# Mutating a minibinder against a Candidatus Amoebophilus host attachment protein

The starting design was an 86-residue minibinder that laid its fourth strand alongside a strand of its target, a host attachment protein from Candidatus Amoebophilus (possibly a single domain of it).

Target sequence: MNRKLVIVADAARAYFAVGLERKLHGIILEMSNHELHTHEPDPKKSGRSIDGRHFYDPHTSNKDIESHAFVNEIVHNLDHLMQEKKYESLILVAVPKMLGLIRKKLNPHWTIERSLALEATQLSLEELEKKIFMR

Starting design: MVEEFEVKIDSPEELKKVASKNKGEVLKKLKYIIEIMESPGRVKSQIIRLKGDILEIENIFKNGRVRTMKMPRERGERIVEALASQ

Backbone model:
Amino acid sequence: MNRKLVIVADAARAYFAVGLERKLHGIILEMSNHELHTHEPDPKKSGRSIDGRHFYDPHTSNKDIESHAFVNEIVHNLDHLMQEKKYESLILVAVPKMLGLIRKKLNPHWTIERSLALEATQLSLEELEKKIFMR
Amino acid sequence: MVEEFEVKIDSPEELKKVASKNKGEVLKKLKYIIEIMESPGRVKSQIIRLKGDILEIENIFKNGRVRTMKMPRERGERIVEALASQ
């Protein structure tokens, strides 16, 4: 039975777990990405605070930068875990945007067994097992 | 023999001071972790916590973003060793 490194991610959280024999055997690394302080562009200078005020999407641009930065950290940690040479393949589970970013930055050396575009960071490991291993 | 500490590091000079106090090989090696987590390259400060056997690294960025990692201490040490061999 091969050992798998399972990555579960969204824009705010990620974790790595070990997959073996259709079971998840615990989280070996957990990461979070959030704001402790509200340091944002000055909304008072932009005028009204109604949703969709600026269609060029300034918050999305900052979110894109932060999502890329978070993904860089995720991939960096993935690289180091894979260098332990304990895992034969990867299983990627992430919300669609994060999945796309992760796949774009992956070292092509590694075998991706499965990719699921799924919001799964709030699932229990047992629930995630069912999504991954049981169709 | 459980080491417990919390350290805030605001510069490479402070990292050197903390590492030189011999409070753990993990602290001496954490420079590489800071450098790895520098996407987008603007870390304001780093808080490193070891409580029991859990290592937590919290990066506070100049733009107010916070990113953390939590792992068993042994795993943190292995990550640092792998980076140091590069």
């Amino acid at each position: 039975m091969n050992r798998k490194l399972v990555i579960v991610a969204d824009a705010a959280r990620a974790y790595f777990a070990v997959g073996l024999e259709r079971k998840l055997h615990g989280i070996i690394l957990e990461m979070s990405n959030h704001e402790l302080h509200t340091h944002e562009p000055d909304p008072k200078k932009s005028g009204r605070s109604i949703d969709g005020r600026h269609f060029y999407d300034p918050h999305t641009s900052n979110k894109d930068i932060e999502s890329h930065a978070f993904v860089n950290e995720i991939v960096h940690n993935l690289d180091h875990l894979m260098q332990e040479k304990k895992y034969e393949s990867l299983i990627l589970v992430a919300v669609p945007k994060m999945l796309g970013l992760i796949r774009k930055k992956l070292n092509p050396h590694w075998t991706i067994e499965r990719s699921l575009a799924l919001e799964a960071t709030q699932l229990s490991l047992e629930e995630l097992e069912k999504k991954i291993f049981m169709r | 023999m459980v080491e417990e500490f919390e350290v805030k590091i605001d510069s490479p000079e402070e990292l050197k001071k903390v590492a030189s106090k011999n409070k753990g090989e993990v602290l001496k090696k954490l420079k590489y972790i800071i450098e790895i987590m520098e996407s987008p390259g603007r870390v304001k400060s780093q808080i490193i916590r070891l409580k029991g056997d859990i290592l937590e690294i919290e990066n506070i960025f100049k733009n107010g973003r916070v990113r953390t990692m939590k792992m068993p201490r042994e795993r943190g040490e292995r990550i640092v060793e792998a980076l140091a061999s590069q």

Binder Val66, Thr68 and Lys70 formed backbone hydrogen bonds with target His34, Ser32 and Glu30. Binder Arg65, Arg67 and Arg75 reached target glutamates, while Met71 and Pro72 rested against target Leu29 and Ile28.

All structures and effects described here were computed, and none was confirmed by experiment. Each step was compared with the parent sequence, the best design up to that point. Mutations always refer to the binder.

## Step 1: E3K/I36L

E3K/I36L was expected to help, and became the parent sequence. Loop position 3 lay away from the target with either side chain. In the second helix, Leu36 gave up the contact Ile36 had made with target His76, and binder Leu83 left target His80. These losses did not explain the gain.

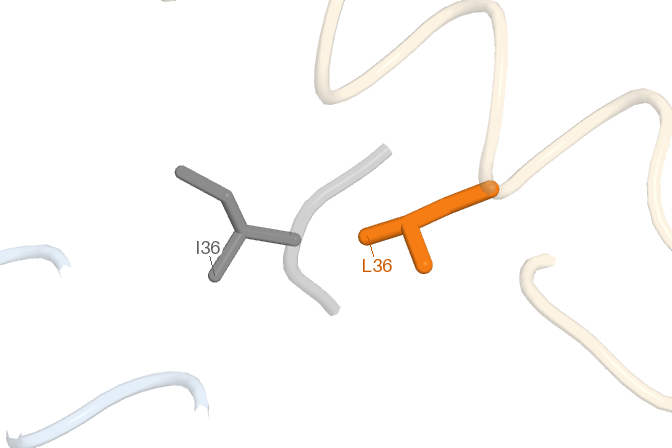
I36L, with the old binder laid onto the new pose and no target residue near enough to draw; close-ups show old side chains in gray, new ones in orange and target residues in blue. Dashes in these pictures mark polar contacts in a single prediction; the text follows the consensus of the predictions, so the two can differ.

## Step 2: E25Y/K70V

E25Y/K70V was expected to hurt and was dropped. In the second helix, Tyr25 still leaned on target His80 but lacked the hydrogen bond Glu25 had made to it. Val70 kept the backbone bond to target Glu30, while binder Thr68 lost a hydrogen bond to Ser32. Either mutation could have been responsible.

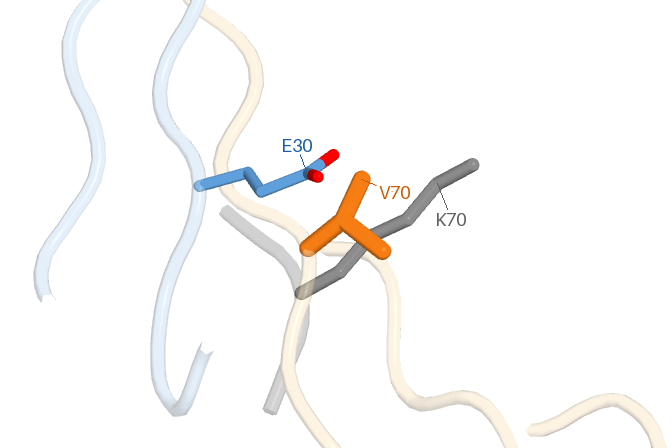
K70V beside target Glu30.

## Step 3: R65V/K70E

The prediction for R65V/K70E was that it would hurt. Arg65, on the pairing strand, had lain along target Asn33 and His34 and formed salt bridges with Glu35 and Glu66. The short, neutral valine only touched Glu66. Binder Glu70 kept its backbone bond but brought a negative charge near target Glu30. Both changes plausibly suited this acidic surface poorly, and neither was kept.

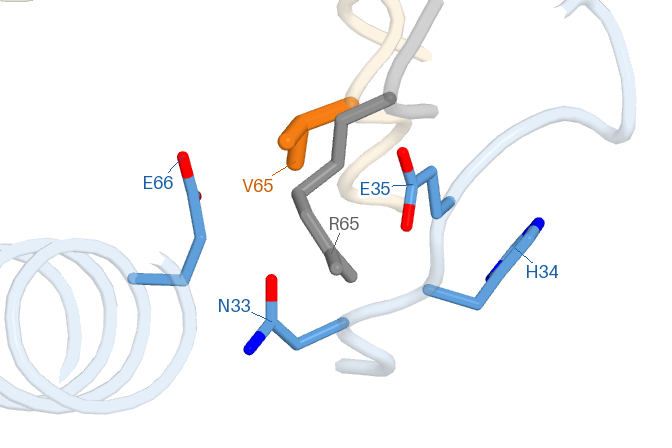
R65V with target Asn33, His34, Glu35 and Glu66.

## Step 4: I54T/R65K

I54T/R65K was also expected to hurt, leaving the parent sequence unchanged. Position 54, in the third strand, stayed clear of the target. Lys65 preserved the salt bridge to target Glu66 but lost arginine's contacts with Asn33, His34 and Glu35. Lysine's smaller charged group may have spanned the site less well, although Thr54 could have affected the binder's fold.

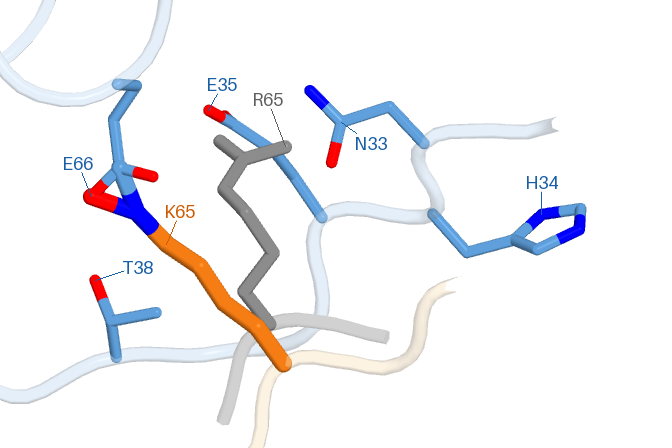
R65K with target Asn33, His34, Glu35, Thr38 and Glu66.

## Step 5: R67M/R75K

R67M/R75K was set aside because it was expected to hurt. Met67, on the pairing strand, still lay against target Phe70 and Glu73 but could not form the salt bridge to the latter. In the loop after that strand, Lys75 lost arginine's contacts with target Ile28, Leu81 and Glu84 while remaining near the positively charged Lys86. New bonds from binder Tyr32 and Arg42 to Glu73 apparently did not compensate.

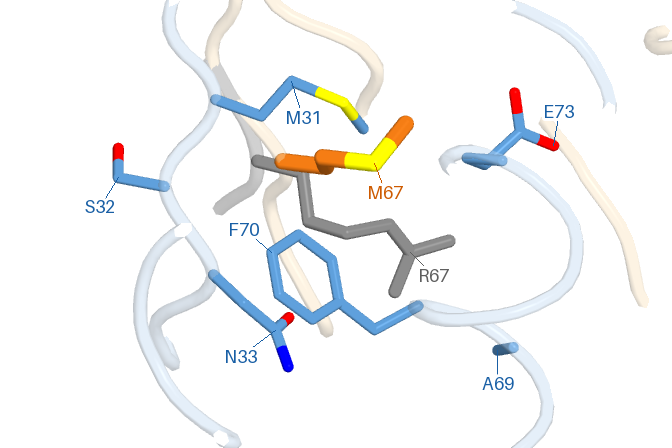
R67M with target residues including Asn33, Phe70 and Glu73.

## Step 6: Y32K/R75M

Y32K/R75M was expected to hurt and was not carried forward. In the second helix, Tyr32 had only grazed target Glu73, and lysine made no lasting contact. Met75 retained the nonpolar contacts with target Ile28 and Leu81 and removed the repulsion from Lys86, but gave up the Glu84 salt bridge. That bridge may have been worth more than the repulsion cost.

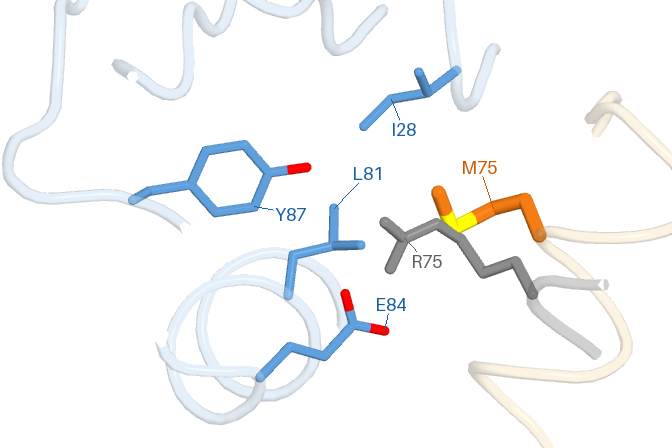
R75M with target Ile28, Leu81, Glu84 and Tyr87.

## Step 7: N59R

The single mutation N59R was expected to help, and it joined the parent sequence. Asn59, in the third strand, had not engaged the target, whereas the longer, positive arginine formed a salt bridge with target Glu73. Binder Tyr32 and Arg67 also gained hydrogen bonds to target Asn77 and Asn33, while Thr68 lost one to Ser32. The added charge pair was the likeliest source of the gain.

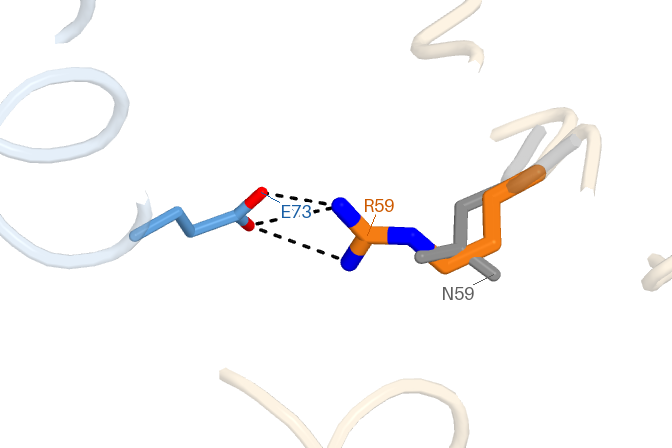
N59R with target Glu73.

## Step 8: R67Q

On its own, R67Q was expected to hurt, so arginine stayed. Arg67 had hydrogen-bonded to target Asn33, covered Ala69 and Phe70, and formed salt bridges with Glu66 and Glu73. Glutamine only brushed this patch, and binder Tyr32 switched from Asn77 to Glu73. A smaller, flexible, neutral side chain seemed to supply neither the coverage nor the charge pairing.

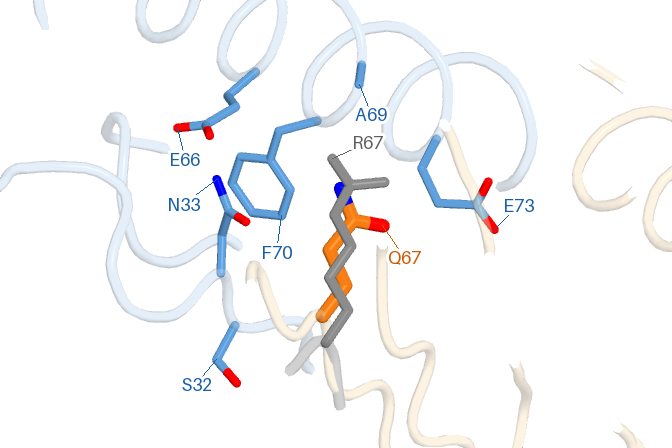
R67Q with target residues including Asn33, Glu66, Phe70 and Glu73.

## Step 9: R67T/K70F

R67T/K70F was expected to hurt badly and was discarded. Thr67 hydrogen-bonded to target Glu73 but no longer reached Asn33, Ala69 or Phe70. Binder Phe70 kept the backbone bond to target Glu30 and lay against that residue. Elsewhere, binder Arg65 traded Glu66 for Glu73, and Met71 left target Leu29. Poorer coverage at position 67 probably contributed.

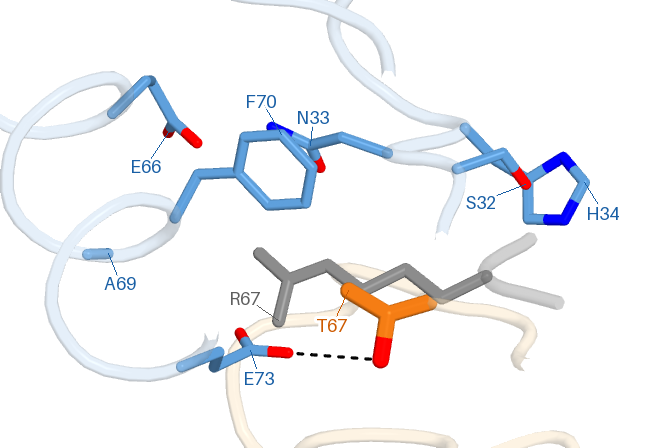
R67T with target residues including Asn33, Ala69, Phe70 and Glu73.

## Step 10: E35H/R65N

E35H/R65N was expected to hurt, and the parent sequence stood. Binder Glu35, in the second helix, had glanced off target His76, a contact histidine did not maintain. Asn65 touched target Glu35 and replaced the Glu66 salt bridge with a neutral hydrogen bond, plausibly a poorer match for a carboxylate. Binder Tyr32 also lost its bond to Asn77.

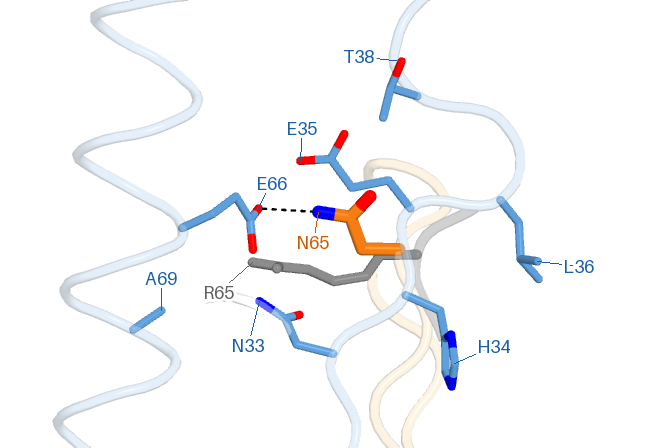
R65N with target residues including Asn33, Glu35 and Glu66.

## Step 11: N63L/T68E

N63L/T68E was expected to hurt severely and was rejected. The variant could not be placed reliably on the target, so its contacts were unknown. Loop residue Asn63 had lightly touched target Glu66, and Thr68 had paired with the Ser32 backbone. Threonine favors strands, so glutamate may have unsettled the pairing while adding negative charge to an acidic site.

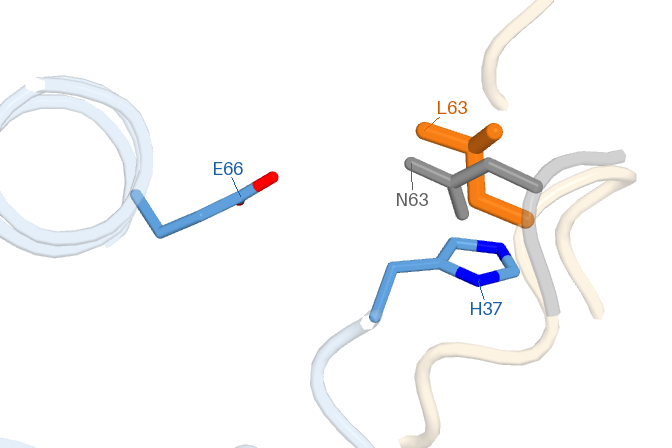
N63L near target His37 and Glu66, with the variant laid onto the earlier design's pose.

## Step 12: R65K/R75M

Combining R65K/R75M was expected to hurt, and neither was retained. Here Lys65 formed salt bridges with target Glu35 and Glu66, where the parent's arginine had reached only Glu66. Met75 lost the Glu84 salt bridge and kept only faint contact with target Ile28. The contacts thus pointed to position 75, though the two effects were not separated.

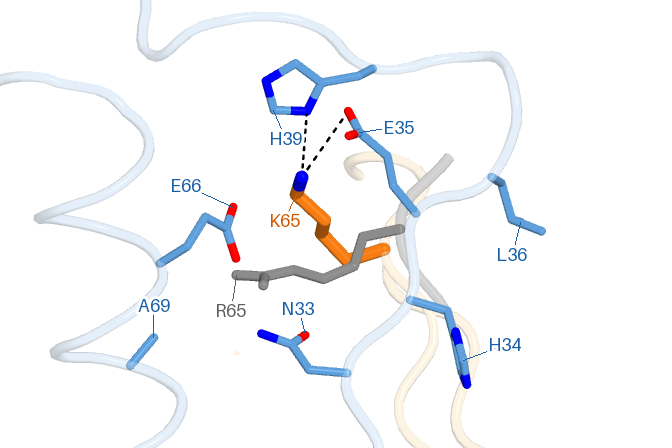
R65K with target residues including His34, Glu35 and Glu66.

## Step 13: E35R/K70S

A large penalty came with E35R/K70S, which was expected to hurt and was dropped. Arg35 lost the slight contact with target His76, and Ser70 kept the backbone bond to target Glu30. Binder Tyr32 lost its bond to Asn77, but Lys29, Thr68 and Met69 gained contacts. These shifts did not account for so large an effect.

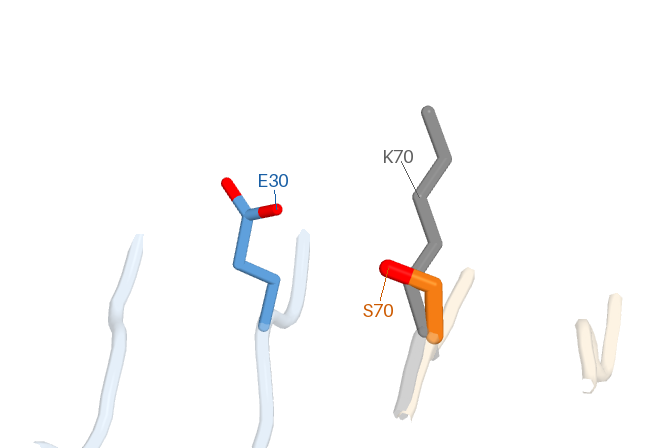
K70S beside target Glu30.

## Step 14: N63F/P72L

N63F/P72L was expected to hurt greatly and went no further. No trustworthy binding arrangement emerged. Phenylalanine replaced a small polar loop residue near target Glu66, and leucine replaced the proline that had rested on target Ile28. Asparagine and proline often set local backbone shape, so either mutation might have distorted an end of the pairing strand.

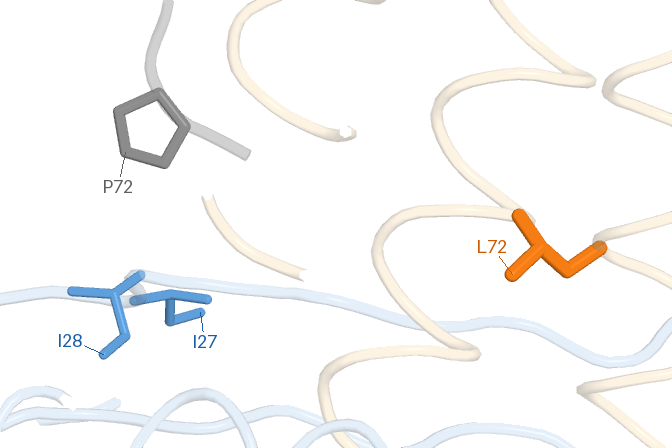
P72L near target Ile27 and Ile28, with the variant laid onto the earlier design's pose.

## Step 15: R67H/R75Y

R67H/R75Y was expected to make little difference, so the parent sequence was kept. His67 lost arginine's salt bridges but lay against target Asn33, Ala69 and Phe70 and hydrogen-bonded to Glu73. Tyr75 lost the Glu84 salt bridge and only skimmed target Ile28, Leu81 and Glu84. Breaking even despite these losses suggested that a flat ring could substitute for charge at position 67.

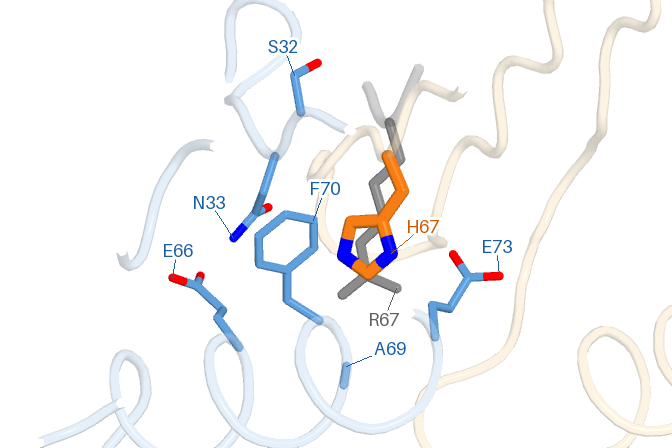
R67H with target residues including Asn33, Ala69, Phe70 and Glu73.

## Step 16: R67M/M71Y

R67M/M71Y was expected to hurt substantially and was not adopted. Of arginine's partners, Met67 retained only target Phe70. Further along the strand, Tyr71 touched target Leu29 as methionine had, but binder Arg75 came away from Ile28. Methionine may have offered too little at position 67, and the bulkier tyrosine may have displaced its neighbors.

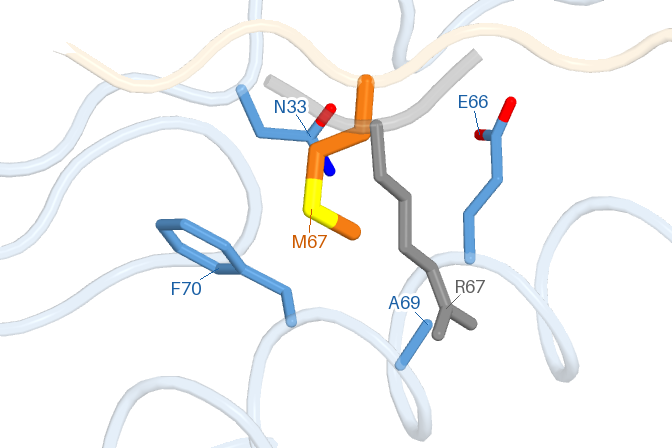
R67M with target Asn33, Glu66, Ala69 and Phe70, with the old binder laid onto the new pose.

## Step 17: R67K

R67K alone was expected to hurt badly and was discarded. Although lysine preserved the positive charge, the model found no dependable placement for the binder. Charge therefore seemed insufficient here. Arginine's flat guanidinium group had probably mattered for lying against target Asn33 and Phe70.

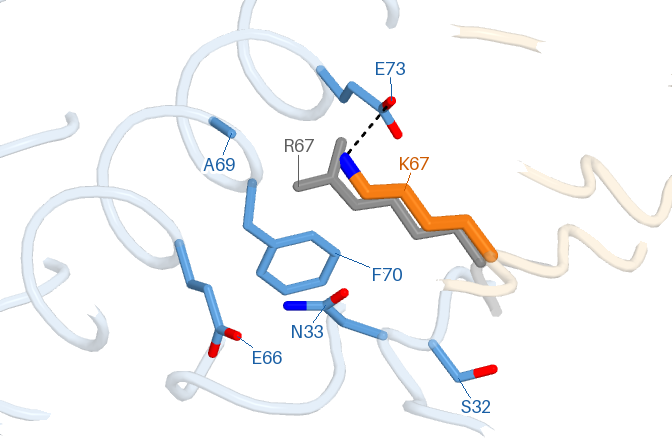
R67K with target residues including Asn33, Glu66, Phe70 and Glu73.

## Step 18: Q46M/R67Y

Q46M/R67Y was expected to help greatly, and became the parent sequence. Position 46, in the second strand, did not engage the target before or after. Tyr67 gave up the salt bridges but lay against target Asn33, Phe70 and Glu73 and hydrogen-bonded to the Phe70 backbone. Binder Met69 gained contact with target Leu29, while Tyr32 left His76. A broad ring with a polar tip plausibly suited this partly nonpolar patch, though a contribution from Met46 could not be excluded.

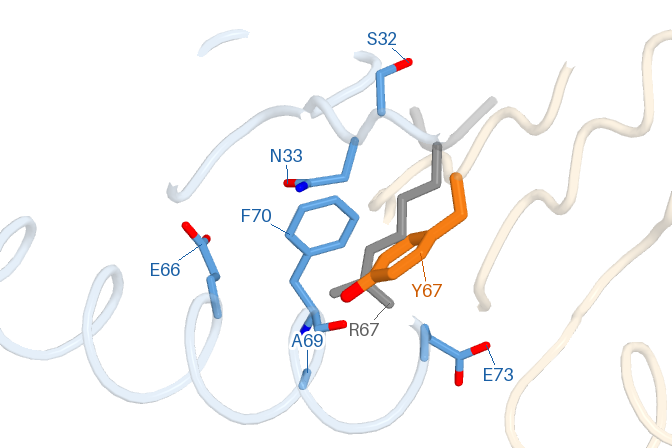
R67Y with target residues including Asn33, Phe70 and Glu73.

## Step 19: E35M/K70E

E35M/K70E was expected to hurt considerably and was not kept. Met35 lost the contact that glutamate had made with target His76. Binder Glu70 maintained the backbone bond but again placed a negative charge near target Glu30. Repulsion and the lost helix contact could both have contributed.

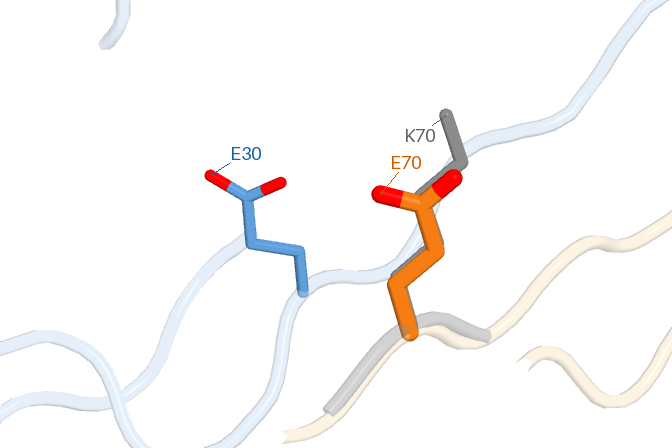
K70E beside target Glu30.

## The final design

The best design carried E3K/I36L/Q46M/N59R/R67Y. It had a confidently modelled interface and was predicted to bind far better than the starting design.

Final sequence: MVKEFEVKIDSPEELKKVASKNKGEVLKKLKYIIELMESPGRVKSMIIRLKGDILEIERIFKNGRVYTMKMPRERGERIVEALASQ

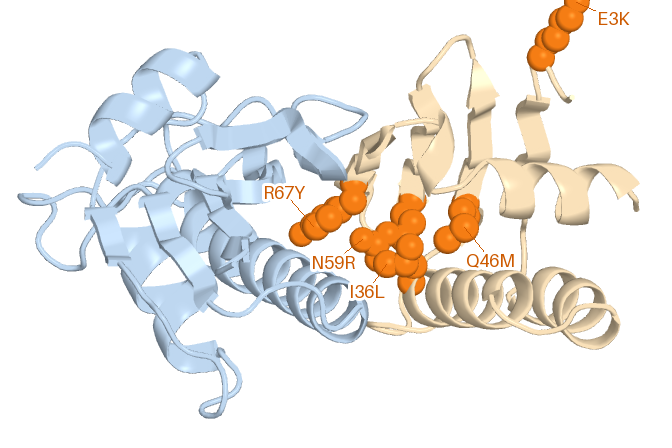
The final complex, with the target in pale blue, the binder in pale orange and side chains that differ from the start as orange spheres.

## What the target wanted from a binder

The predictions favored a strand paired with the target's backbone, through binder Gly64, Val66, Thr68 and Lys70 opposite target Leu36, His34, Ser32 and Glu30. Nonpolar Met69, Met71 and Pro72 covered target Leu29 and Ile28, and from the second helix Tyr32 and Glu35 reached target Asn77, His80 and His76.

Around the strand, they favored arginines facing glutamates: binder Arg59 at target Glu73, Arg65 at Glu35 and Glu66, and Arg75 at Glu84. Only Arg59 was tested in isolation. At position 67 they favored a flat side chain able to hydrogen-bond while lying against target Asn33 and Phe70. The best design had tyrosine there, and arginine and histidine appeared workable.

The predictions disfavored lysine and glutamine at position 67, and probably methionine and threonine. Every variant that replaced binder Glu35, Asn63, Arg65 or Lys70 also fared worse, as did those carrying T68E, M71Y or P72L. All of these came in pairs, so the individual blame remained uncertain. A negative charge opposite target Glu30 looked worth avoiding.